# Minibinder variants against the bS18 alanine N-acetyltransferase

The target is the [ribosomal protein bS18]-alanine N-acetyltransferase of Pseudomonadota, an enzyme that acetylates the N-terminus of a small-subunit ribosomal protein.

Target sequence: MSAQLQVTEPDQVRFEPLTGLWLDEIAVIEQSAYVHPWSATNFKDTLAAGYEAQILLAGDTVLGYFVAMKGVDEVHLLNITVAPAYQRQGWSRLMLDALALWARGQGVEWLWLEARVSNLRALQVYTRYGFNRVGLRKDYYPDGQGQREHAIVMSLKL

The starting binder is a helical miniprotein of 69 residues: SAEEEVAALEKEYKELKEKYKDHKPFVEFREKFEEGFEELKKKYLEKEPNIFIELFIFYLASLKKAIKQ

The predicted pose of the binder on its target:
Amino acid sequence: MSAQLQVTEPDQVRFEPLTGLWLDEIAVIEQSAYVHPWSATNFKDTLAAGYEAQILLAGDTVLGYFVAMKGVDEVHLLNITVAPAYQRQGWSRLMLDALALWARGQGVEWLWLEARVSNLRALQVYTRYGFNRVGLRKDYYPDGQGQREHAIVMSLKL
Amino acid sequence: SAEEEVAALEKEYKELKEKYKDHKPFVEFREKFEEGFEELKKKYLEKEPNIFIELFIFYLASLKKAIKQ
């Protein structure tokens, strides 16, 4: 088991809008957290598009972040990331709770997401939270080796 | 204390509800939120009150955005 850092002062945990201020730091976290990280361009496009993007902080420490997009009748979770040193401490649950609360305020009844079939940790997190598998998108993700990987489609009724 | 912080946030929430009780976008937004918010209160308030406080702050910030139109 890899070593994990503890948040020793949880009363300093807060959400802030994810802005350009944080891009360099979240890029480092993203690279360390995923086999297939988002690019700096993906994050810049998110900020330009005006999607809902939040960063979870403890003091000056980034615990995680999420990015979501409101469609016509649903919200799509595009990225949710907990910094590797702080994983397995309930931070993804907290961020999903905040996202679900925001989505209800948008007047939608569904959250949607896609995940690589190989991303077993994310699928476990989503299933435990209450997402249900509702489909498969064949060859949705590139694998970086000229092949493609399926996506599992999941949804949560709000 | 966490109890004092929750009480302060509850007071702020009550004040917003009264101030904007006839503001249709606020009322509609709050009604959609309230069920989810009460579920989070049940989930966190007794066991993890500092987490509930942060969600409440997030909730109030979202309500305030809905008022700014």

The site centres on a target helix that presents the nonpolar Trp91, Leu94, Ala98, Leu101 and Trp102 alongside the charged Arg93, Asp97 and Arg104. Beside it lie a loop and strand running from Pro10 to Phe15, and the strand residues Glu52 and Gln54. The binder meets this surface with its second and third helices. All structures and binding outcomes described here are computed, and none has been measured.

## 1. E48N and F58Y

With E48N and F58Y, predicted binding stays about level with the starting design. Binder residue 48 lies in a loop, where glutamate has no steady partner and asparagine only grazes target Pro10. On helix 3, Phe58 rests against target Phe15, Gln54, Ala98 and Leu101. Tyrosine keeps the last two, adds Trp102 and forms a hydrogen bond to Glu52.

Elsewhere, binder Asn50 gains a hydrogen bond to the target backbone at Asp11, and binder Lys65 meets target Gln106. The gains may simply offset the lost packing. The starting design remains the running best.

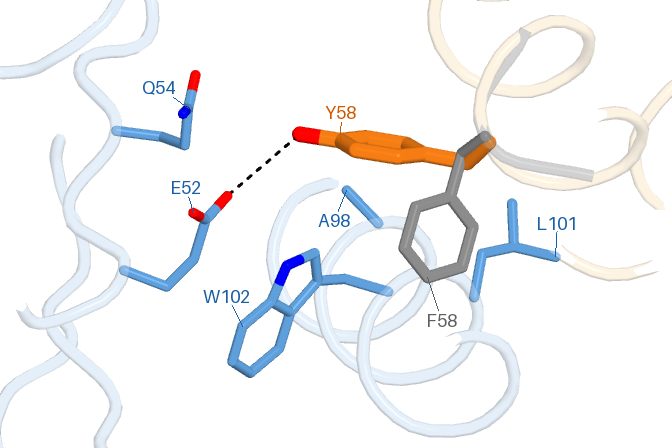
F58Y near target Glu52, Gln54, Ala98, Leu101 and Trp102, with the old binder laid onto the new pose, the old side chain gray, the new one orange and target residues blue. The close-ups each come from a single predicted structure, whose polar contacts are dashed; the text goes by what most predictions agree on, which may be fewer bonds.

## 2. E35Q

One change is made to the binder, E35Q, and the predicted outcome is essentially no change. Neither glutamate nor glutamine at this helix 2 position holds a contact with the target, which probably explains why the charge matters little. Binder Lys43 and Asn50 lose their packing against target Arg93 and Asp11, respectively, at no evident cost. The mutation is not kept.

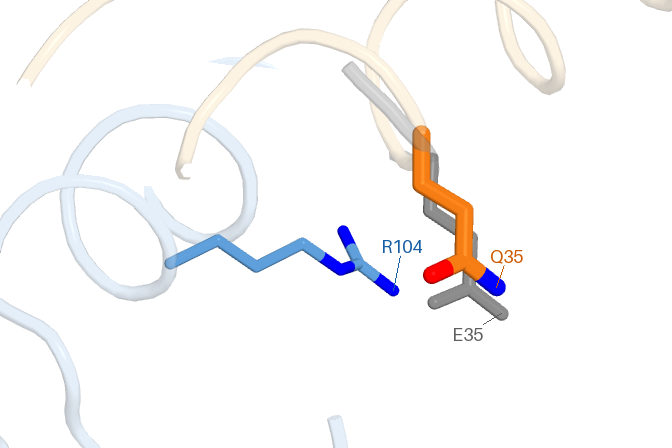
E35Q, shown with target Arg104.

## 3. Y44L and N50S

Binding under Y44L and N50S is predicted to be impaired. In the running best, Tyr44 on helix 2 forms a hydrogen bond to target Asp97, and Asn50 on helix 3 lies against target Asp11. The variant cannot be placed reliably on the target, so its contacts are unknown. Leucine has no hydroxyl to offer the aspartate, a plausible cause, although N50S may contribute. Both mutations are dropped.

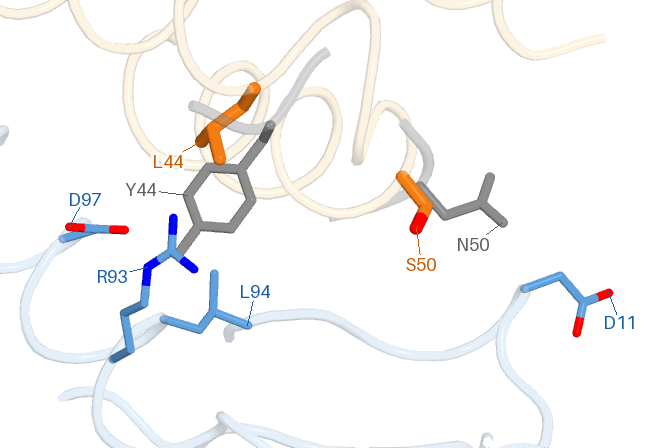
Y44L and N50S, shown with target Asp11, Arg93, Leu94 and Asp97.

## 4. I51V and E54D

With I51V and E54D, modelled binding stays about where it was. Both mutations shorten side chains on helix 3. Ile51 sits against target Trp91 and Leu94, whereas valine only brushes Leu94. Binder residue 54 keeps its negative charge but exchanges target Arg14 for Val13. The pair is tolerated despite the thinner packing at position 51, and the running best is unchanged.

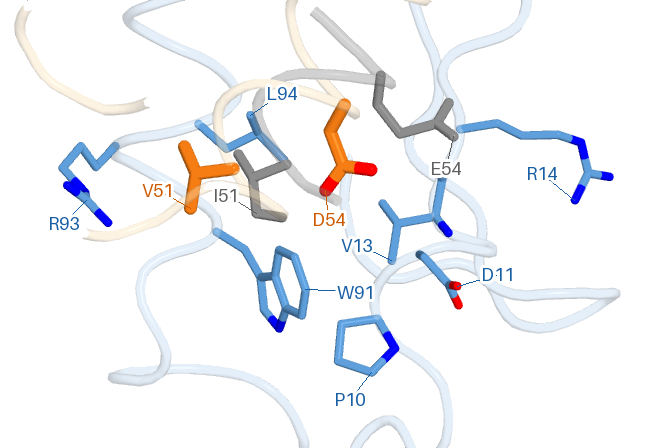
I51V and E54D, shown with target residues including Val13, Arg14, Trp91 and Leu94.

## 5. K43L and L55P

The binder receives K43L and L55P, and the computed outcome is a steep decline. Beforehand, Lys43 on helix 2 forms a salt bridge with target Asp97, and Leu55 on helix 3 fits against target Leu94, Asp97 and Ala98. Afterwards, no dependable bound arrangement emerges. Proline lacks the backbone amide hydrogen that a helix needs, so it may distort helix 3 at the centre of the interface. Its effect cannot be separated from the removal of the lysine, and neither mutation is retained.

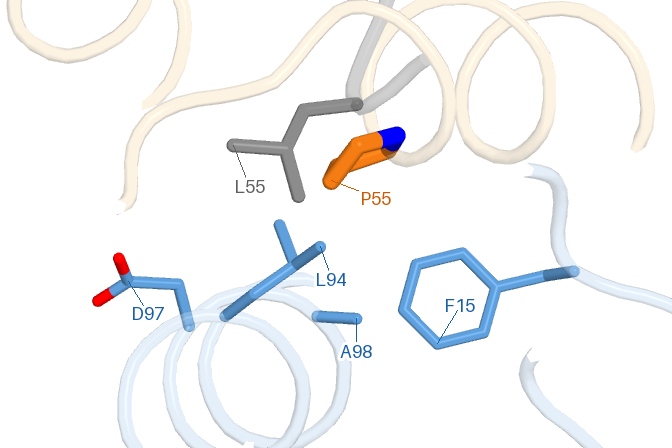
L55P, with the variant laid onto the earlier design's pose beside target Phe15, Leu94, Asp97 and Ala98.

## 6. E35W and Y44W

Binding under E35W and Y44W is expected to be weaker. Binder Glu35 has no steady contact to lose, but Tyr44 supplies a hydrogen bond to target Asp97, and the variant's position on the target is uncertain. Together with design 3, this suggests that neither an aliphatic side chain nor a larger ring can stand in for the tyrosine, though both designs carry a second mutation. The starting design is still the running best.

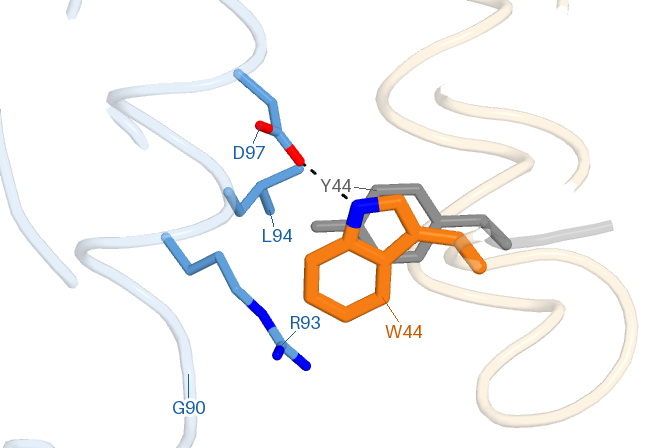
Y44W, shown with target Gly90, Arg93, Leu94 and Asp97.

## 7. F37Y

With F37Y, predicted binding holds roughly steady. Phe37 on helix 2 only skims target Leu101, and tyrosine makes no lasting contact. Nearby, binder Phe33 loses its contact with target Arg104. Position 37 appears peripheral enough here to accept a hydroxyl without benefit or harm. The mutation is not carried forward.

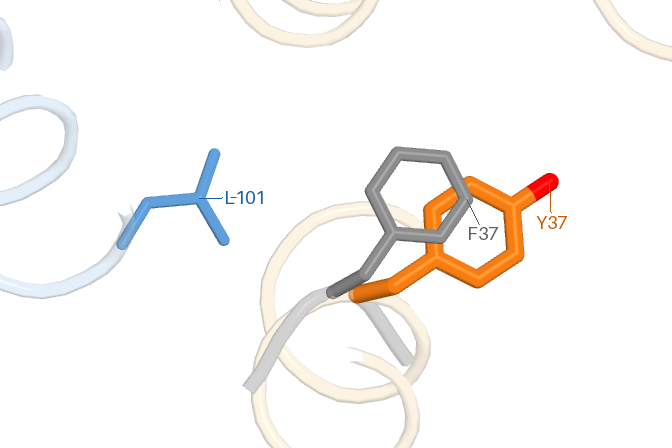
F37Y, shown with target Leu101.

## 8. K43E and E54A

Two changes are made, K43E and E54A, and the predicted outcome is a large improvement. Binder Lys43 pairs with target Asp97 while lying close to the like-charged Arg93. Glutamate reverses this arrangement, pairing with Arg93 and lying close to Asp97, so each residue brings both attraction and repulsion.

At binder position 54, glutamate lies against target Arg14, whereas alanine settles against Val13. Binder Asn50 shifts from target Asp11 to Gln12, gaining a backbone hydrogen bond, and binder Lys65 forms a salt bridge with target Glu52. A small, helix-favoring alanine may let helix 3 sit better against the strand, but this design alone cannot divide the credit. It becomes the running best, and both mutations are carried forward.

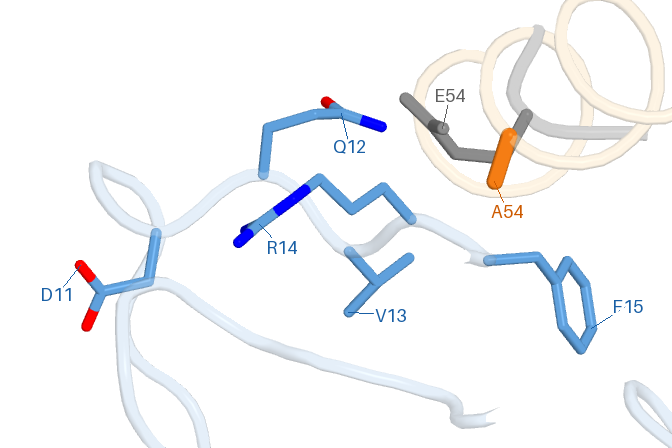
E54A, shown with target Asp11, Gln12, Val13, Arg14 and Phe15.

## 9. L55V

Modelled binding under L55V is impaired relative to the new running best. Binder Leu55 reaches target Leu94, Asp97 and Ala98, while valine makes only glancing contact with Leu94 and Leu101. Binder Asn50 also slips from target Gln12 back to Asp11. This single mutation isolates position 55, where the shorter, beta-branched valine probably fails to fill the space against the target helix. Leucine is retained.

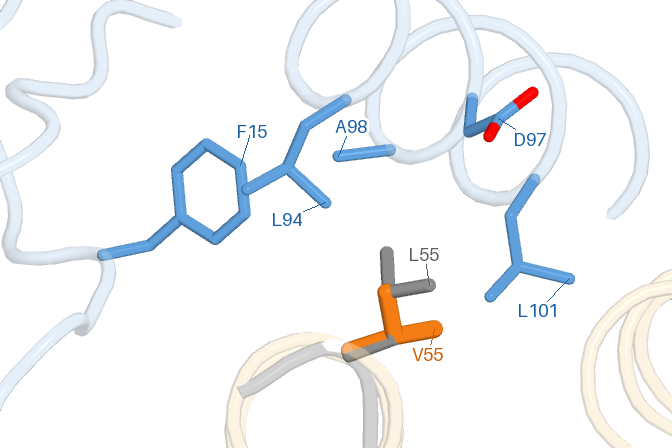
L55V, shown with target Phe15, Leu94, Asp97, Ala98 and Leu101.

## 10. I53F

With I53F, computed binding goes down. Ile53 on helix 3 scarcely reaches target Gln12, and phenylalanine packs more fully against it. However, the binder loses the salt bridge from its Glu39 to Arg104, the backbone hydrogen bond from its Asn50 to Gln12, and the packing of its Tyr59 against Leu101. The larger ring may gain a local contact by displacing the binder elsewhere. The mutation is set aside.

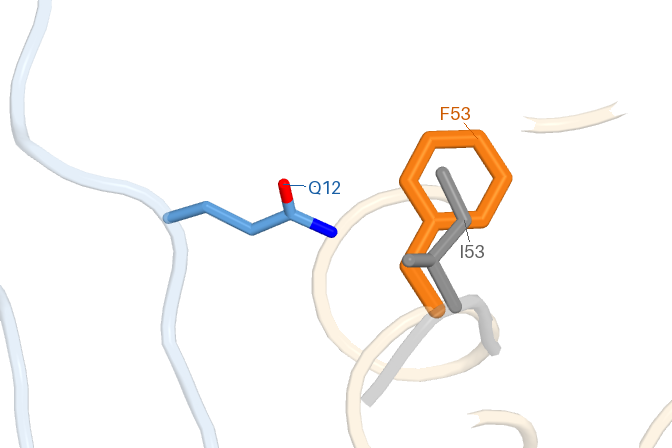
I53F, shown with target Gln12.

## 11. K32N and I51L

The binder receives K32N and I51L, and the modelled outcome is an improvement. On helix 2, Lys32 touches target Gly107, whereas the shorter, neutral asparagine meets Gly105 at the end of the target helix. Binder Leu51 keeps the contacts of isoleucine with target Trp91 and Leu94 and adds Val13. Binder Tyr44 gains packing against target Leu94, while Asn50 trades target Gln12 for Asp11.

A fuller hydrophobic cluster around target Leu94 could explain the gain, as could a better fit near Gly105. Both mutations pass into the new running best.

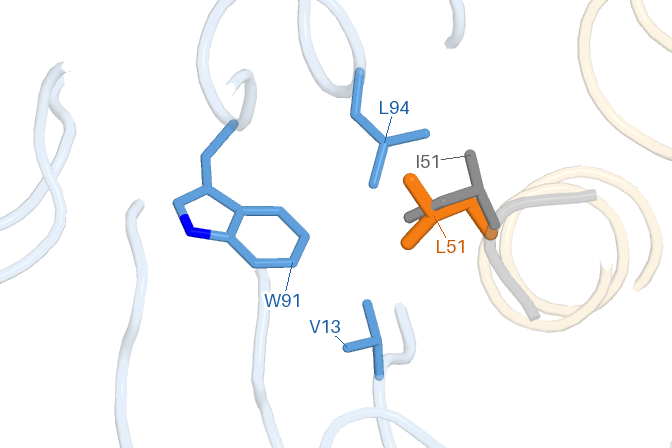
I51L, shown with target Val13, Trp91 and Leu94.

## 12. E43K

Binding under E43K is predicted to be preserved. Restoring the binder's lysine returns the salt bridge to target Asp97 and again places a positive charge beside target Arg93. Since either charge serves about equally here, E54A is the likelier source of the gain in design 8, although the background now differs. The running best keeps Glu43.

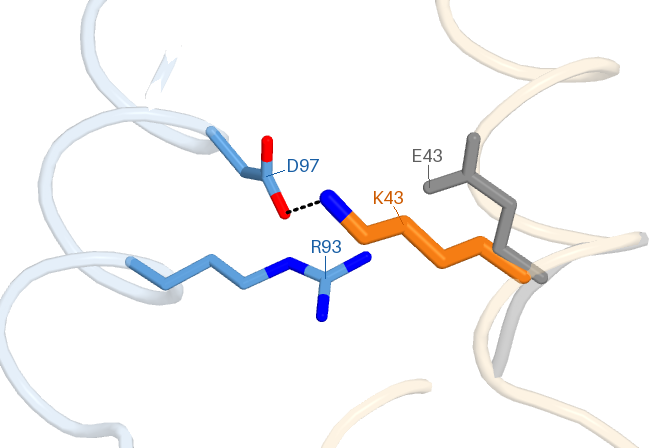
E43K, shown with target Arg93 and Asp97.

## 13. L51Q and Y59F

With L51Q and Y59F, expected binding stays about the same. Binder Gln51 loses target Val13 but still lies against Trp91 and Leu94, presumably through its methylene groups. On helix 3, Phe59 contacts target Leu101 just as tyrosine does, which suggests that the hydroxyl is dispensable. The tolerance of glutamine also cautions against attributing the gain in design 11 to the Val13 contact alone. Neither mutation is adopted.

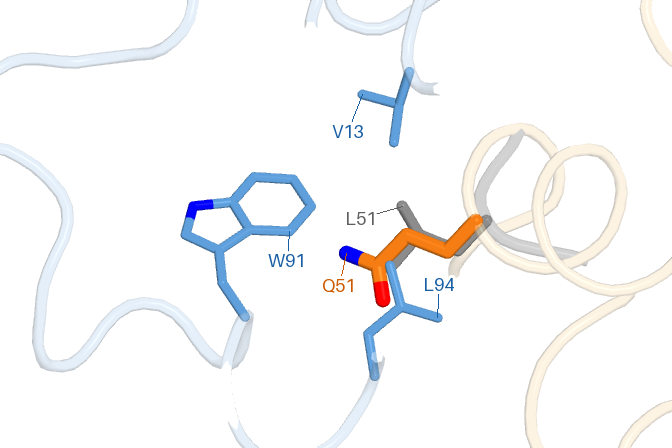
L51Q, shown with target Val13, Trp91 and Leu94.

## 14. N32D and L55I

Two changes are made, N32D and L55I, and the predicted outcome is a decline. Binder Asn32 rests on target Gly105, whereas aspartate only brushes Arg104. Binder Ile55 retains target Leu94 but gives up Asp97 and Ala98. The resemblance to L55V suggests that beta branching fits poorly even when side-chain size is conserved, though the new charge at position 32 may share responsibility. The running best stands.

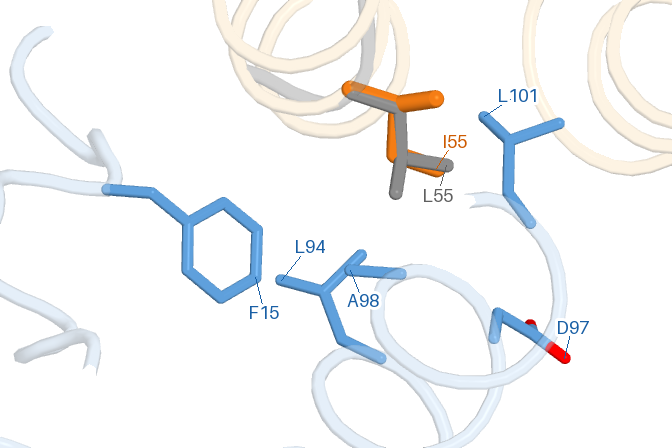
L55I, shown with target Phe15, Leu94, Asp97, Ala98 and Leu101.

## 15. A54M and K65H

Computed binding under A54M and K65H is severely impaired. Binder Met54 extends beyond alanine's contact with target Val13 to reach Arg14, while binder Leu51 and Leu55 lose target Val13 and Asp97, respectively. Near the end of helix 3, His65 makes no steady contact in place of the lysine salt bridge to target Glu52. Crowding at the strand and loss of the charge pair are both plausible causes. Neither mutation is kept.

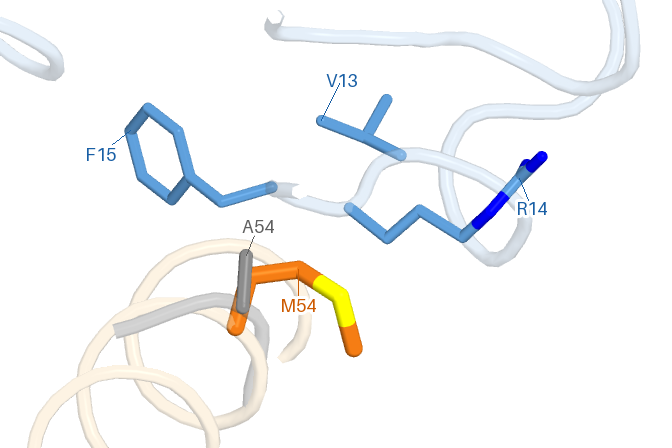
A54M, shown with target Val13, Arg14 and Phe15.

## 16. F33S

With F33S, predicted binding goes up. In the running best, Phe33 on helix 2 lies against target Leu101, Trp102 and Gly105, whereas serine contacts Arg104. Binder Phe29 now reaches target Trp102, and binder Asn50 adds target Pro10. Removing the ring may give the neighbouring phenylalanine room to settle against the end of the target helix. This design becomes the running best.

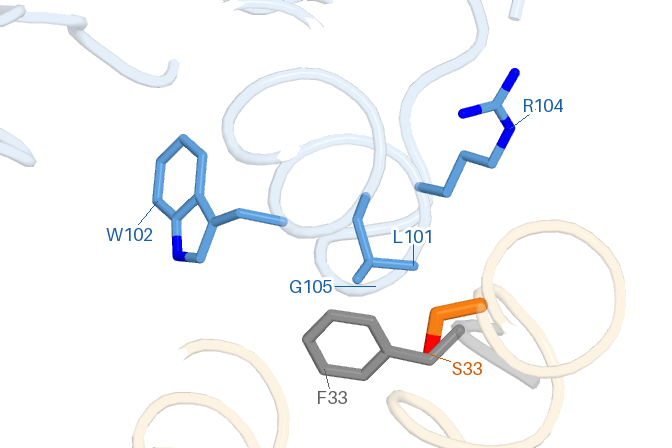
F33S, shown with target Leu101, Trp102, Arg104 and Gly105.

## The best design and what the target favors

Design 16 is the best overall, carrying K32N, F33S, K43E, I51L and E54A. Its predicted binding is far better than that of the starting design, and its interface is modelled with confidence.

Final sequence: SAEEEVAALEKEYKELKEKYKDHKPFVEFRENSEEGFEELKKEYLEKEPNLFIALFIFYLASLKKAIKQ

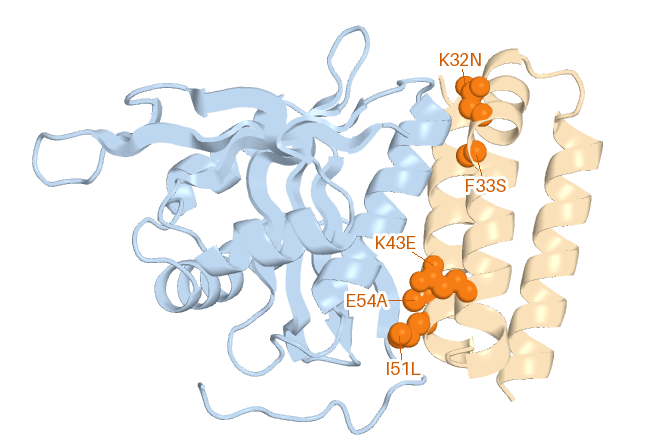
The whole final complex, with the target pale blue, the binder pale orange and the side chains that differ from the start as orange spheres.

The predictions favor a largely nonpolar binder face along the target helix from Leu94 to Trp102. Leucine is preferred at binder position 55, flanked by Leu40 and by aromatic rings at 58 and 59, where phenylalanine and tyrosine both appear acceptable. Tyrosine seems preferred at 44, where it can both pack against target Leu94 and hydrogen bond to Asp97, although that evidence comes from paired mutations.

Around this core, the predictions favor small side chains: serine over phenylalanine at binder position 33 and, by inference, alanine at 54 against target Val13. The best design also places Asn32 against target Gly105 and pairs Lys65 with target Glu52, though neither is tested alone. Binder position 43 accepts either charge, and position 51 tolerates several medium-sized side chains.

The predictions disfavor valine at binder position 55, and probably isoleucine and proline as well. They also weigh against replacing Tyr44, and against added bulk at 53 and possibly 54, where new local contacts come with losses elsewhere in the interface.